One histidine anchors the middle of this site, offering both an aromatic ring and an exposed stretch of backbone to anything that docks there. The target is an IPT/TIG domain-containing protein from Mycobacterium, and the sequence shown may be just one domain of it. The binder is a nanobody, a single antibody domain that grips mainly through three loops, CDR1, CDR2 and CDR3. All structures and binding outcomes here are computed predictions, and nothing has been measured.

Target sequence: MANDAPDAPAPPPQPAPPAGPVITAVGGRVLITGAGFLPNHSVTVRITRAGDDIADYLTYTTDADGRLSATLPPTAVAETAQIAASDHRPDPHGDHGLLWSNTVTVADGA

Starting nanobody: QVQLVESGGGLVQPGRSLRLSCAASGYSIRNALLAWYRQAPGKQRELVASIFGNGYANYADSVKGRFTISRDNGKNTVYLQMNSLKPEDTAVYYCNVNTSKYWGQGTQVTVSS

A model of the two together, with the target as the first chain:
Amino acid sequence: MANDAPDAPAPPPQPAPPAGPVITAVGGRVLITGAGFLPNHSVTVRITRAGDDIADYLTYTTDADGRLSATLPPTAVAETAQIAASDHRPDPHGDHGLLWSNTVTVADGA
Amino acid sequence: QVQLVESGGGLVQPGRSLRLSCAASGYSIRNALLAWYRQAPGKQRELVASIFGNGYANYADSVKGRFTISRDNGKNTVYLQMNSLKPEDTAVYYCNVNTSKYWGQGTQVTVSS
Repeated sequence: MANDAPDAPAPPPQPAPPAGPVITAVGGRVLITGAGFLPNHSVTVRITRAGDDIADYLTYTTDADGRLSATLPPTAVAETAQIAASDHRPDPHGDHGLLWSNTVTVADGA
Repeated sequence: QVQLVESGGGLVQPGRSLRLSCAASGYSIRNALLAWYRQAPGKQRELVASIFGNGYANYADSVKGRFTISRDNGKNTVYLQMNSLKPEDTAVYYCNVNTSKYWGQGTQVTVSS
């Protein structure tokens, strides 16, 4: 894709994300935000609850700036959970050969 | 209780094809990240292919273009189609649900002239 617009002002430089996309749990609620993903792209959110050996996987779409805003079902985070996200880019050093965000923990009742 | 059962392995000549199956029970694979790994004698287990619930798949470089991972959510089964097999593909193949440590018992693939 050709990058546009020599006549438009360039956006300010964003710092490169370290090693991949980054997510944050907002205020301990069910809202996960993130940056450094591919823009307008499918993102898989993996949720692993404490005491479960099995994760849930949910799909969201990033905005034009590569930002994620994912409101998780309350049942998915009804107990302490670890959350990571991937836009499916390959990474030979990543889990299952995929590039994953950092992991965030969402505490029960937060 | 989650169980994963691999099948479809065997002894084949180089250049031939095999299709591996992994049937899951006690767990719905619908949206899960699924993977095939392999382990040759004396080597570490290595990723072969993985597939997300939306159908996006990744492959190790050594198998790209020859192997295809797929899923049938209605049969709760993941597949690995292995074409143009080489002696280097000889290994025990394991399926995995990328949630924890759930692995099948493995199925042997031997590629020998």

Residues are numbered sequentially along each chain, not by an antibody scheme. The histidine is the target's H96. In the starting model, the binder's L33 (CDR1) packs against it and also against the target's Y57, L98 and W100. The binder's S50 (CDR2) hydrogen bonds to the H96 backbone, while F52 (CDR2) covers T44, H88, L98 and W100. At one edge, the binder's N54 hydrogen bonds to S42. At the other, CDR3 and Y27 meet the target loop around D53, I54 and A55. This starting nanobody is the first reference, and each variant is compared with the best design up to that point.

Variant 1: L33R with S50M

This variant makes two swaps on the binder, L33R in CDR1 and S50M in CDR2. By the score it is level with the reference, which stays in place. L33 packs on Y57, H96, L98 and W100; R33 keeps only Y57 and H96, adding a hydrogen bond to H96. S50 gives up its hydrogen bond to the H96 backbone, and M50 packs on H96 and L98 instead. The gains and losses may roughly cancel, but with two swaps made together, neither effect can be read alone.

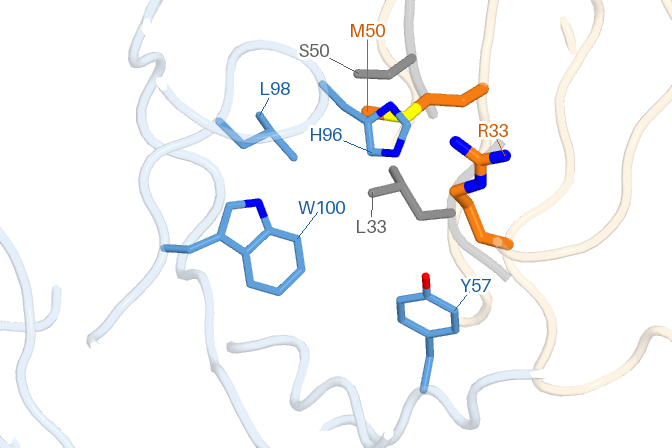
Close-up of L33R and S50M, with the old side chains gray, the new ones orange and the target's Y57, H96, L98 and W100 blue. In every panel, a dashed line is a polar contact in that particular model; only those that persist from model to model count as bonds in the text.

Variant 2: S100Y

The swap is S100Y, in the binder's CDR3. The variant is inferior by the score, and the reference is kept. S100 is a small residue whose side chain hydrogen bonds to the backbone of the target's D53. With tyrosine there, the model no longer settles on a trustworthy docking, so no new contacts can be read. One plausible reason is size: the much larger side chain may not fit where serine sat close to the target.

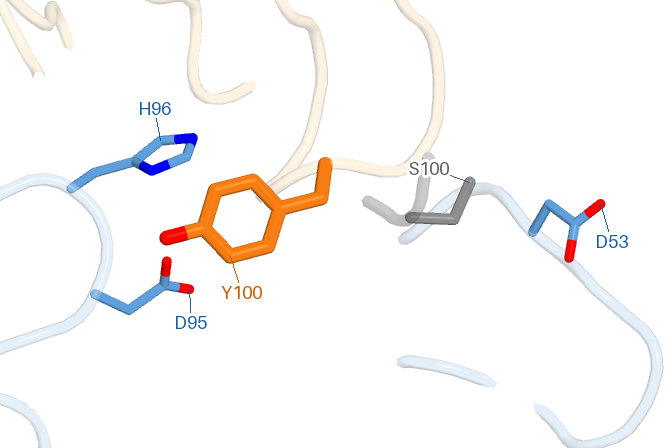
S100Y laid onto the earlier design's pose, with the target's D53, D95 and H96.

Variant 3: S50Y

Here S50, in CDR2 beside the target's H96, becomes tyrosine. The score rates this variant superior, and it becomes the reference. Y50 keeps the side-chain hydrogen bond to the H96 backbone and also packs on H96 itself. Elsewhere, F52 gains contact with Y57, and N31 in CDR1 reaches Y57 and L58, while L33 and N58 lose L98 and L47 loses H96. A likely reason for the predicted gain is that tyrosine brings an aromatic ring to the histidine without giving up the polar contact.

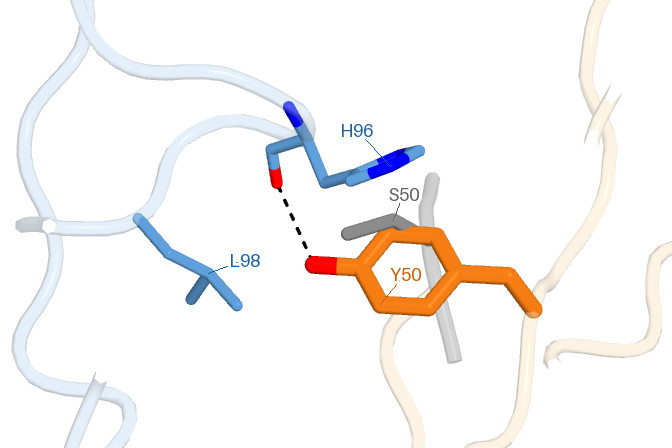
Close-up of S50Y beside the target's H96 and L98.

Variant 4: F52L

The swap is F52L, in the middle of CDR2. By the score the variant is far inferior, so the reference stands. F52 touches more of the target than any other binder side chain, packing on T44, Y57, H88, L98 and W100. The leucine version yields no reliable docked model. Leucine is still greasy, so the loss probably lies in the aromatic ring, whose broad face suits a patch containing Y57, H88 and W100.

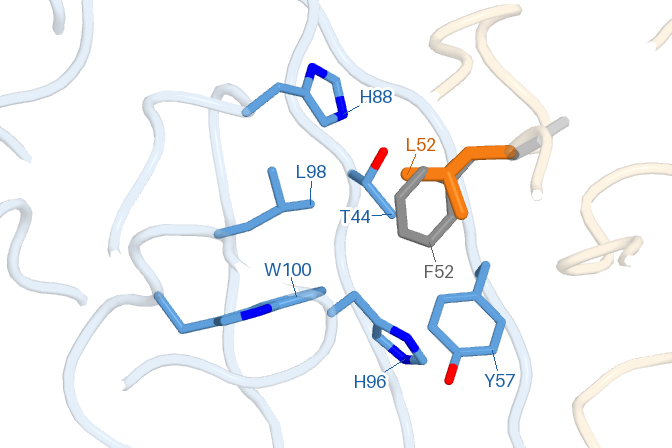
F52L laid onto the earlier design's pose, with the target's T44, Y57, H88, H96, L98 and W100.

Variant 5: Y50G

This variant puts glycine at position 50, where the reference now carries tyrosine. It comes out far inferior by the score and is not carried forward. Y50 both hydrogen bonds to the H96 backbone and packs on the H96 ring. Glycine has no side chain to do either, and the prediction loses its grip on a single pose. The simplest inference is that the central histidine is left without its partner.

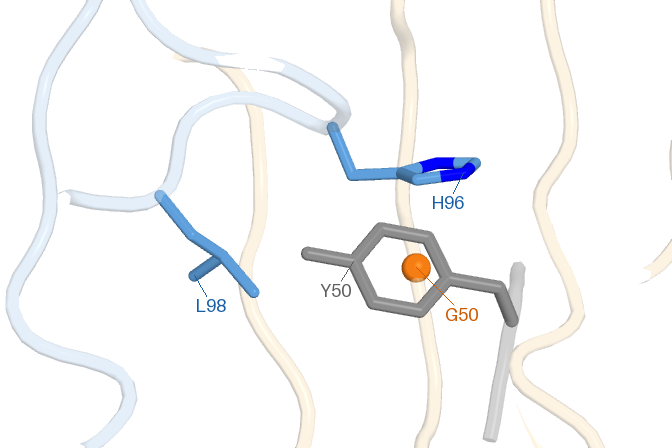
Close-up of Y50G beside the target's H96 and L98.

Variant 6: T99D

T99, in CDR3, is swapped for aspartate. This variant is far superior by the score and takes over as the reference. T99 only grazes H96, whereas D99 hydrogen bonds to both H96 and Y57 and packs on Y57. N98 next door now meets A55, and S100 packs on I54. In exchange, N31 loses Y57 and L58, and N54 loses a hydrogen bond to T44. The acidic side chain probably suits this pair of polar aromatic residues better than threonine, which is small and uncharged.

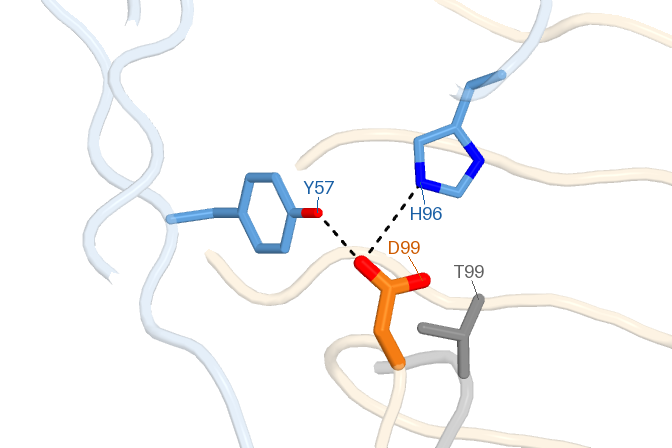
Close-up of T99D beside the target's Y57 and H96.

Variant 7: Y56T

The swap is Y56T, toward the end of CDR2. The variant scores as inferior, and the reference remains. Y56 lays its ring against the target's H88 and L98. T56 still packs on H88 but no longer reaches L98, and nearby N54 loses its packing on T59. Threonine is smaller and has no ring, so it probably covers too little of this patch.

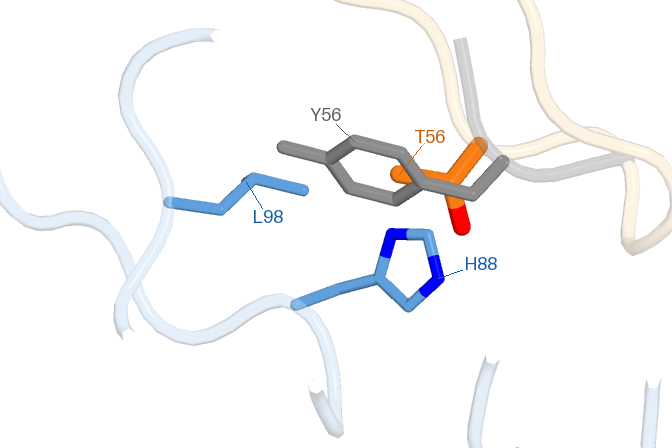
Close-up of Y56T beside the target's H88 and L98.

Variant 8: N31D

In CDR1, N31 becomes aspartate, adding a negative charge. By the score, variant and reference are level, and the reference does not change. In both models, residue 31 only grazes the target's Y57. With so little contact, the new charge probably has little to act on.

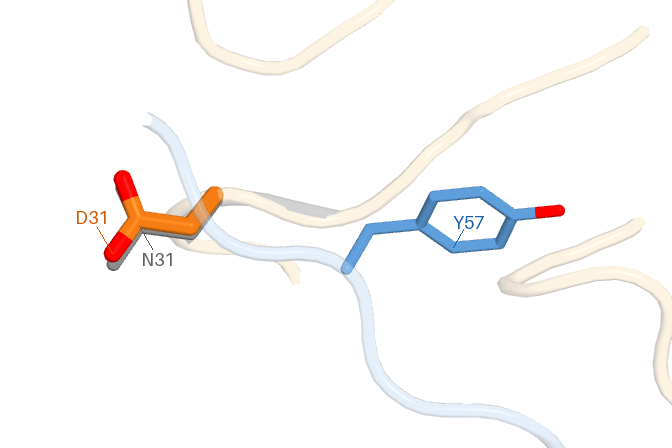
Close-up of N31D beside the target's Y57.

Variant 9: N54A

N54, in CDR2 at the edge of the site, is cut back to alanine. The result is inferior by the score, leaving the reference as it was. N54 hydrogen bonds to the target's S42 and packs on T59. A54 does neither, merely brushing S42, T59 and H88. Alanine has no polar group to offer S42, which is the likeliest reason for the predicted loss.

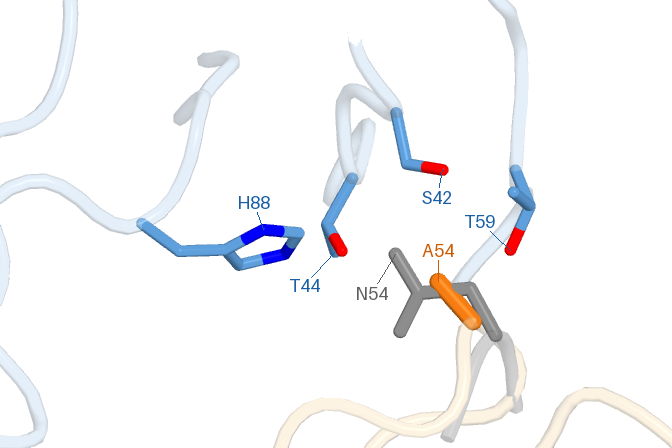
Close-up of N54A beside the target's S42, T44, T59 and H88.

Variant 10: G53L

This swap replaces the glycine at position 53, in CDR2 next to F52, with leucine. The variant is far inferior by the score, so it is set aside. The contacts do not explain so large a drop: G53 and L53 alike scarcely touch the target's T59, and the binder's Y102 even gains a hydrogen bond to D53. The added bulk wins no new contact, but what it costs cannot be seen here.

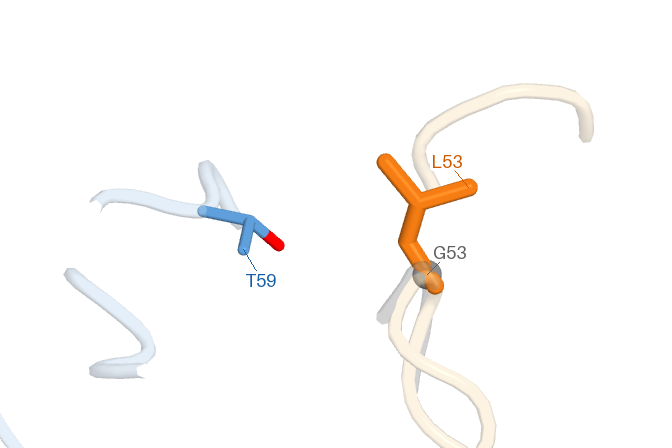
Close-up of G53L beside the target's T59.

Variant 11: F52S

Position 52 changes again, this time from phenylalanine to serine. The score puts the variant far inferior, and F52 stays. In the reference, F52 packs on T44, Y57, H88 and L98. Serine is small and polar and has no ring to spread over them, and the docking is no longer predicted with confidence. As with leucine, the missing aromatic ring is the probable cause.

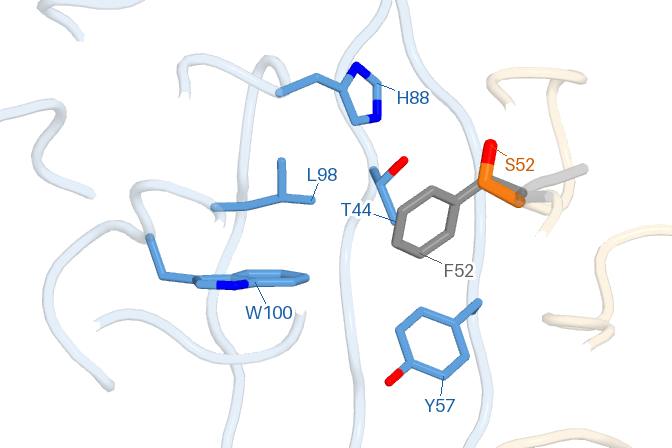
F52S laid onto the earlier design's pose, with the target's T44, Y57, H88, L98 and W100.

Variant 12: Y56F with N98K

Two swaps come together: Y56F in CDR2 and N98K in CDR3. The variant is superior by the score and becomes the new reference. F56 keeps the packing on H88 and L98, so that patch does not seem to need tyrosine's hydroxyl. N98 had packed on I54, A55 and Y57, with hydrogen bonds to A55; K98 leaves them and packs on H96. N31 regains Y57 and L58 and adds D56, while D99 loses its packing on Y57, S100 loses I54, and K101 loses a backbone hydrogen bond to D53. The gain belongs to the pair, since neither swap is tested alone.

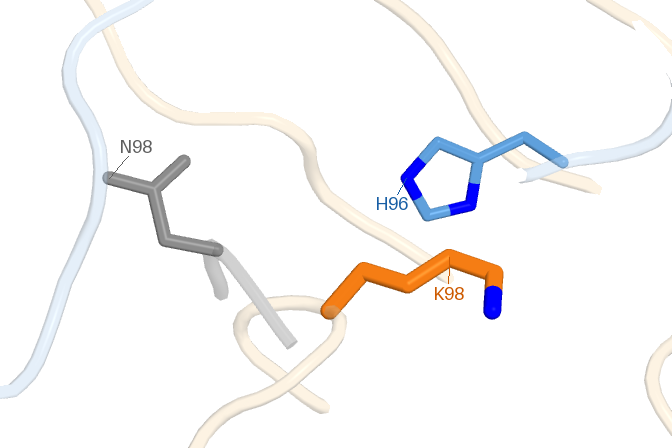
Close-up of N98K, with the old binder laid onto the new pose beside the target's H96.

Variant 13: K101S

K101, in CDR3 near the target's D53, is swapped for serine. This variant is level by the score, and the reference keeps K101. The lysine only grazes D53, while S101 hydrogen bonds to it through both backbone and side chain, and S100 packs on it too. Against that, Y102 loses its own hydrogen bond to D53, and N31 loses D56. The contacts may simply be trading places around the same aspartate.

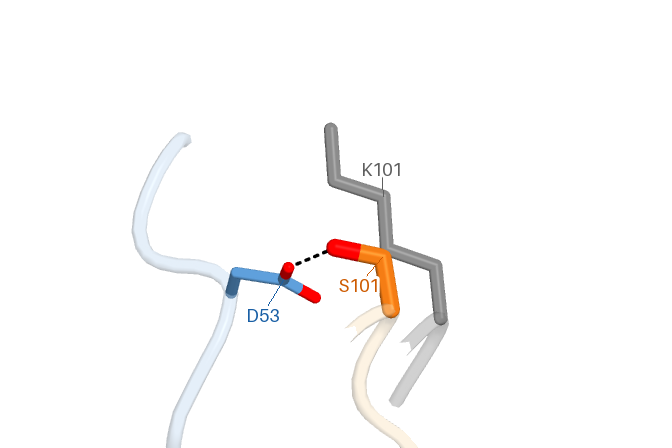
Close-up of K101S beside the target's D53.

Variant 14: A32S

The swap is A32S, a small change in CDR1. The two designs are level by the score, and A32 is retained. Alanine and serine both just graze Y57, and the only listed difference is that N31 no longer packs on D56. A single hydroxyl with almost no target contact probably matters little.

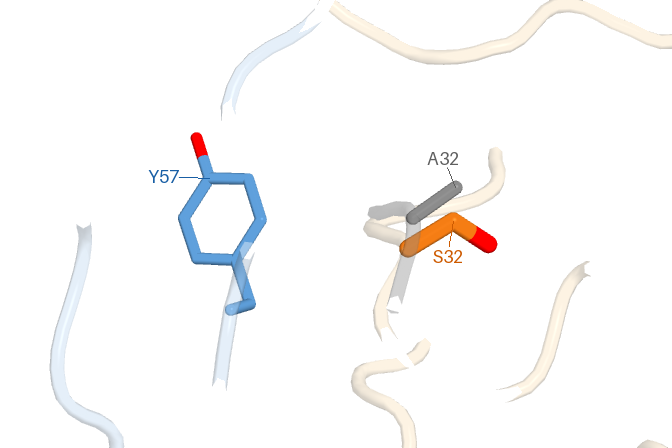
Close-up of A32S beside the target's Y57.

Variant 15: N31H

N31 in CDR1 is tried as histidine. Once more the score is level, and the asparagine stays. H31 reproduces every contact of N31: packing on D56 and L58, and a hydrogen bond between its backbone and that of Y57. Because that bond does not involve the side chain, the swap can leave it intact.

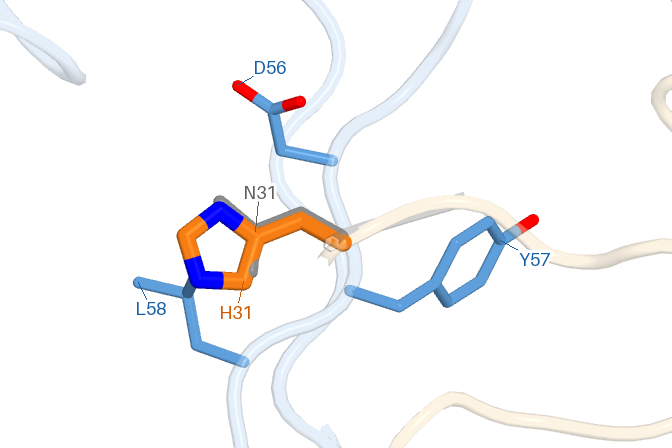
Close-up of N31H beside the target's D56, Y57 and L58.

Variant 16: G53P

Position 53 in CDR2 changes from glycine to proline. By the score this variant is superior, and it replaces the reference. G53 has no steady contact with the target, whereas P53 packs on Y57. That added nonpolar contact may account for the gain. Leucine, also nonpolar, found no such contact here, so shape seems to matter as well as greasiness.

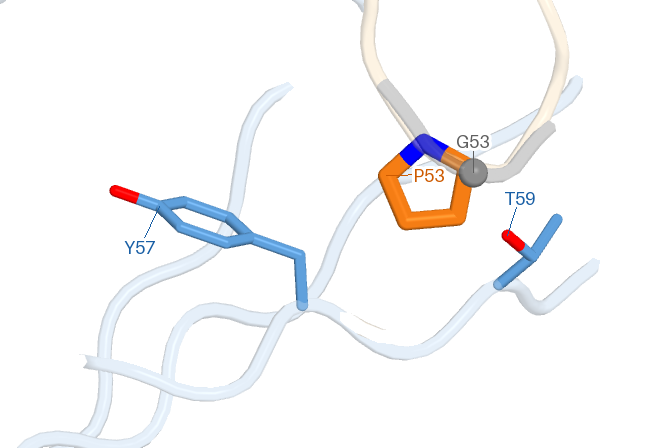
Close-up of G53P beside the target's Y57 and T59.

The resulting design

The overall best is this last variant, which carries S50Y, T99D, Y56F, N98K and G53P. It is far superior to the starting nanobody by the score, and its interface is modelled with confidence. Whether it binds in reality is unknown.

Final nanobody: QVQLVESGGGLVQPGRSLRLSCAASGYSIRNALLAWYRQAPGKQRELVAYIFPNGFANYADSVKGRFTISRDNGKNTVYLQMNSLKPEDTAVYYCNVKDSKYWGQGTQVTVSS

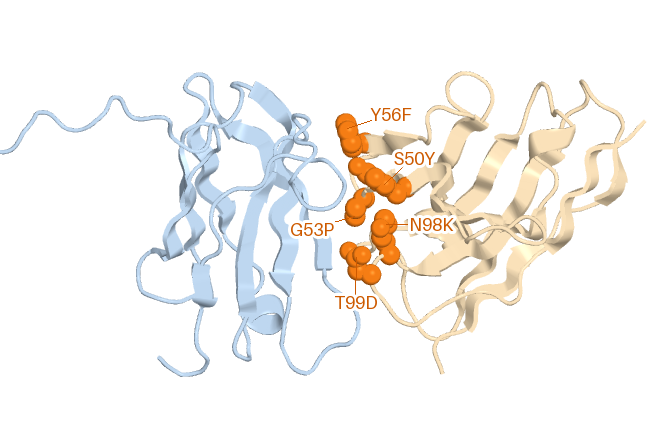
The whole final complex, with the target pale blue, the binder pale orange and the side chains that differ from the start shown as orange spheres.

What this target wants from a binder

The predictions favor an aromatic core in CDR2. Position 52 needs phenylalanine over T44, Y57, H88, L98 and W100; leucine and serine are both far inferior there. Position 50 wants a side chain that can pack on H96 and hydrogen bond to its backbone. Tyrosine does both and glycine does neither, while methionine, tried only alongside L33R, brings no gain. Position 56 favors a ring against H88 and L98: threonine falls short, and phenylalanine keeps the contacts, though its effect on the score is tied up with N98K.

Around that core, the predictions favor a polar asparagine at position 54, facing S42 and T59, and proline rather than glycine or leucine at 53. In CDR3, aspartate at 99 is the clearest single gain, and in the final model it still hydrogen bonds to H96. Lysine at 98 packs on H96, but its separate worth is unproven. Near D53, position 101 accepts lysine or serine equally well by the score, although the final model shows K101 in a salt bridge with that aspartate. Tyrosine at 100 is best avoided, with the caution that it was tried only on the starting design.

CDR1 is more forgiving. Position 31 tolerates asparagine, aspartate or histidine, and position 32 alanine or serine, so changes there are expected to matter less. The predictions argue most strongly against removing the rings at 50 and 52, or placing leucine at 53.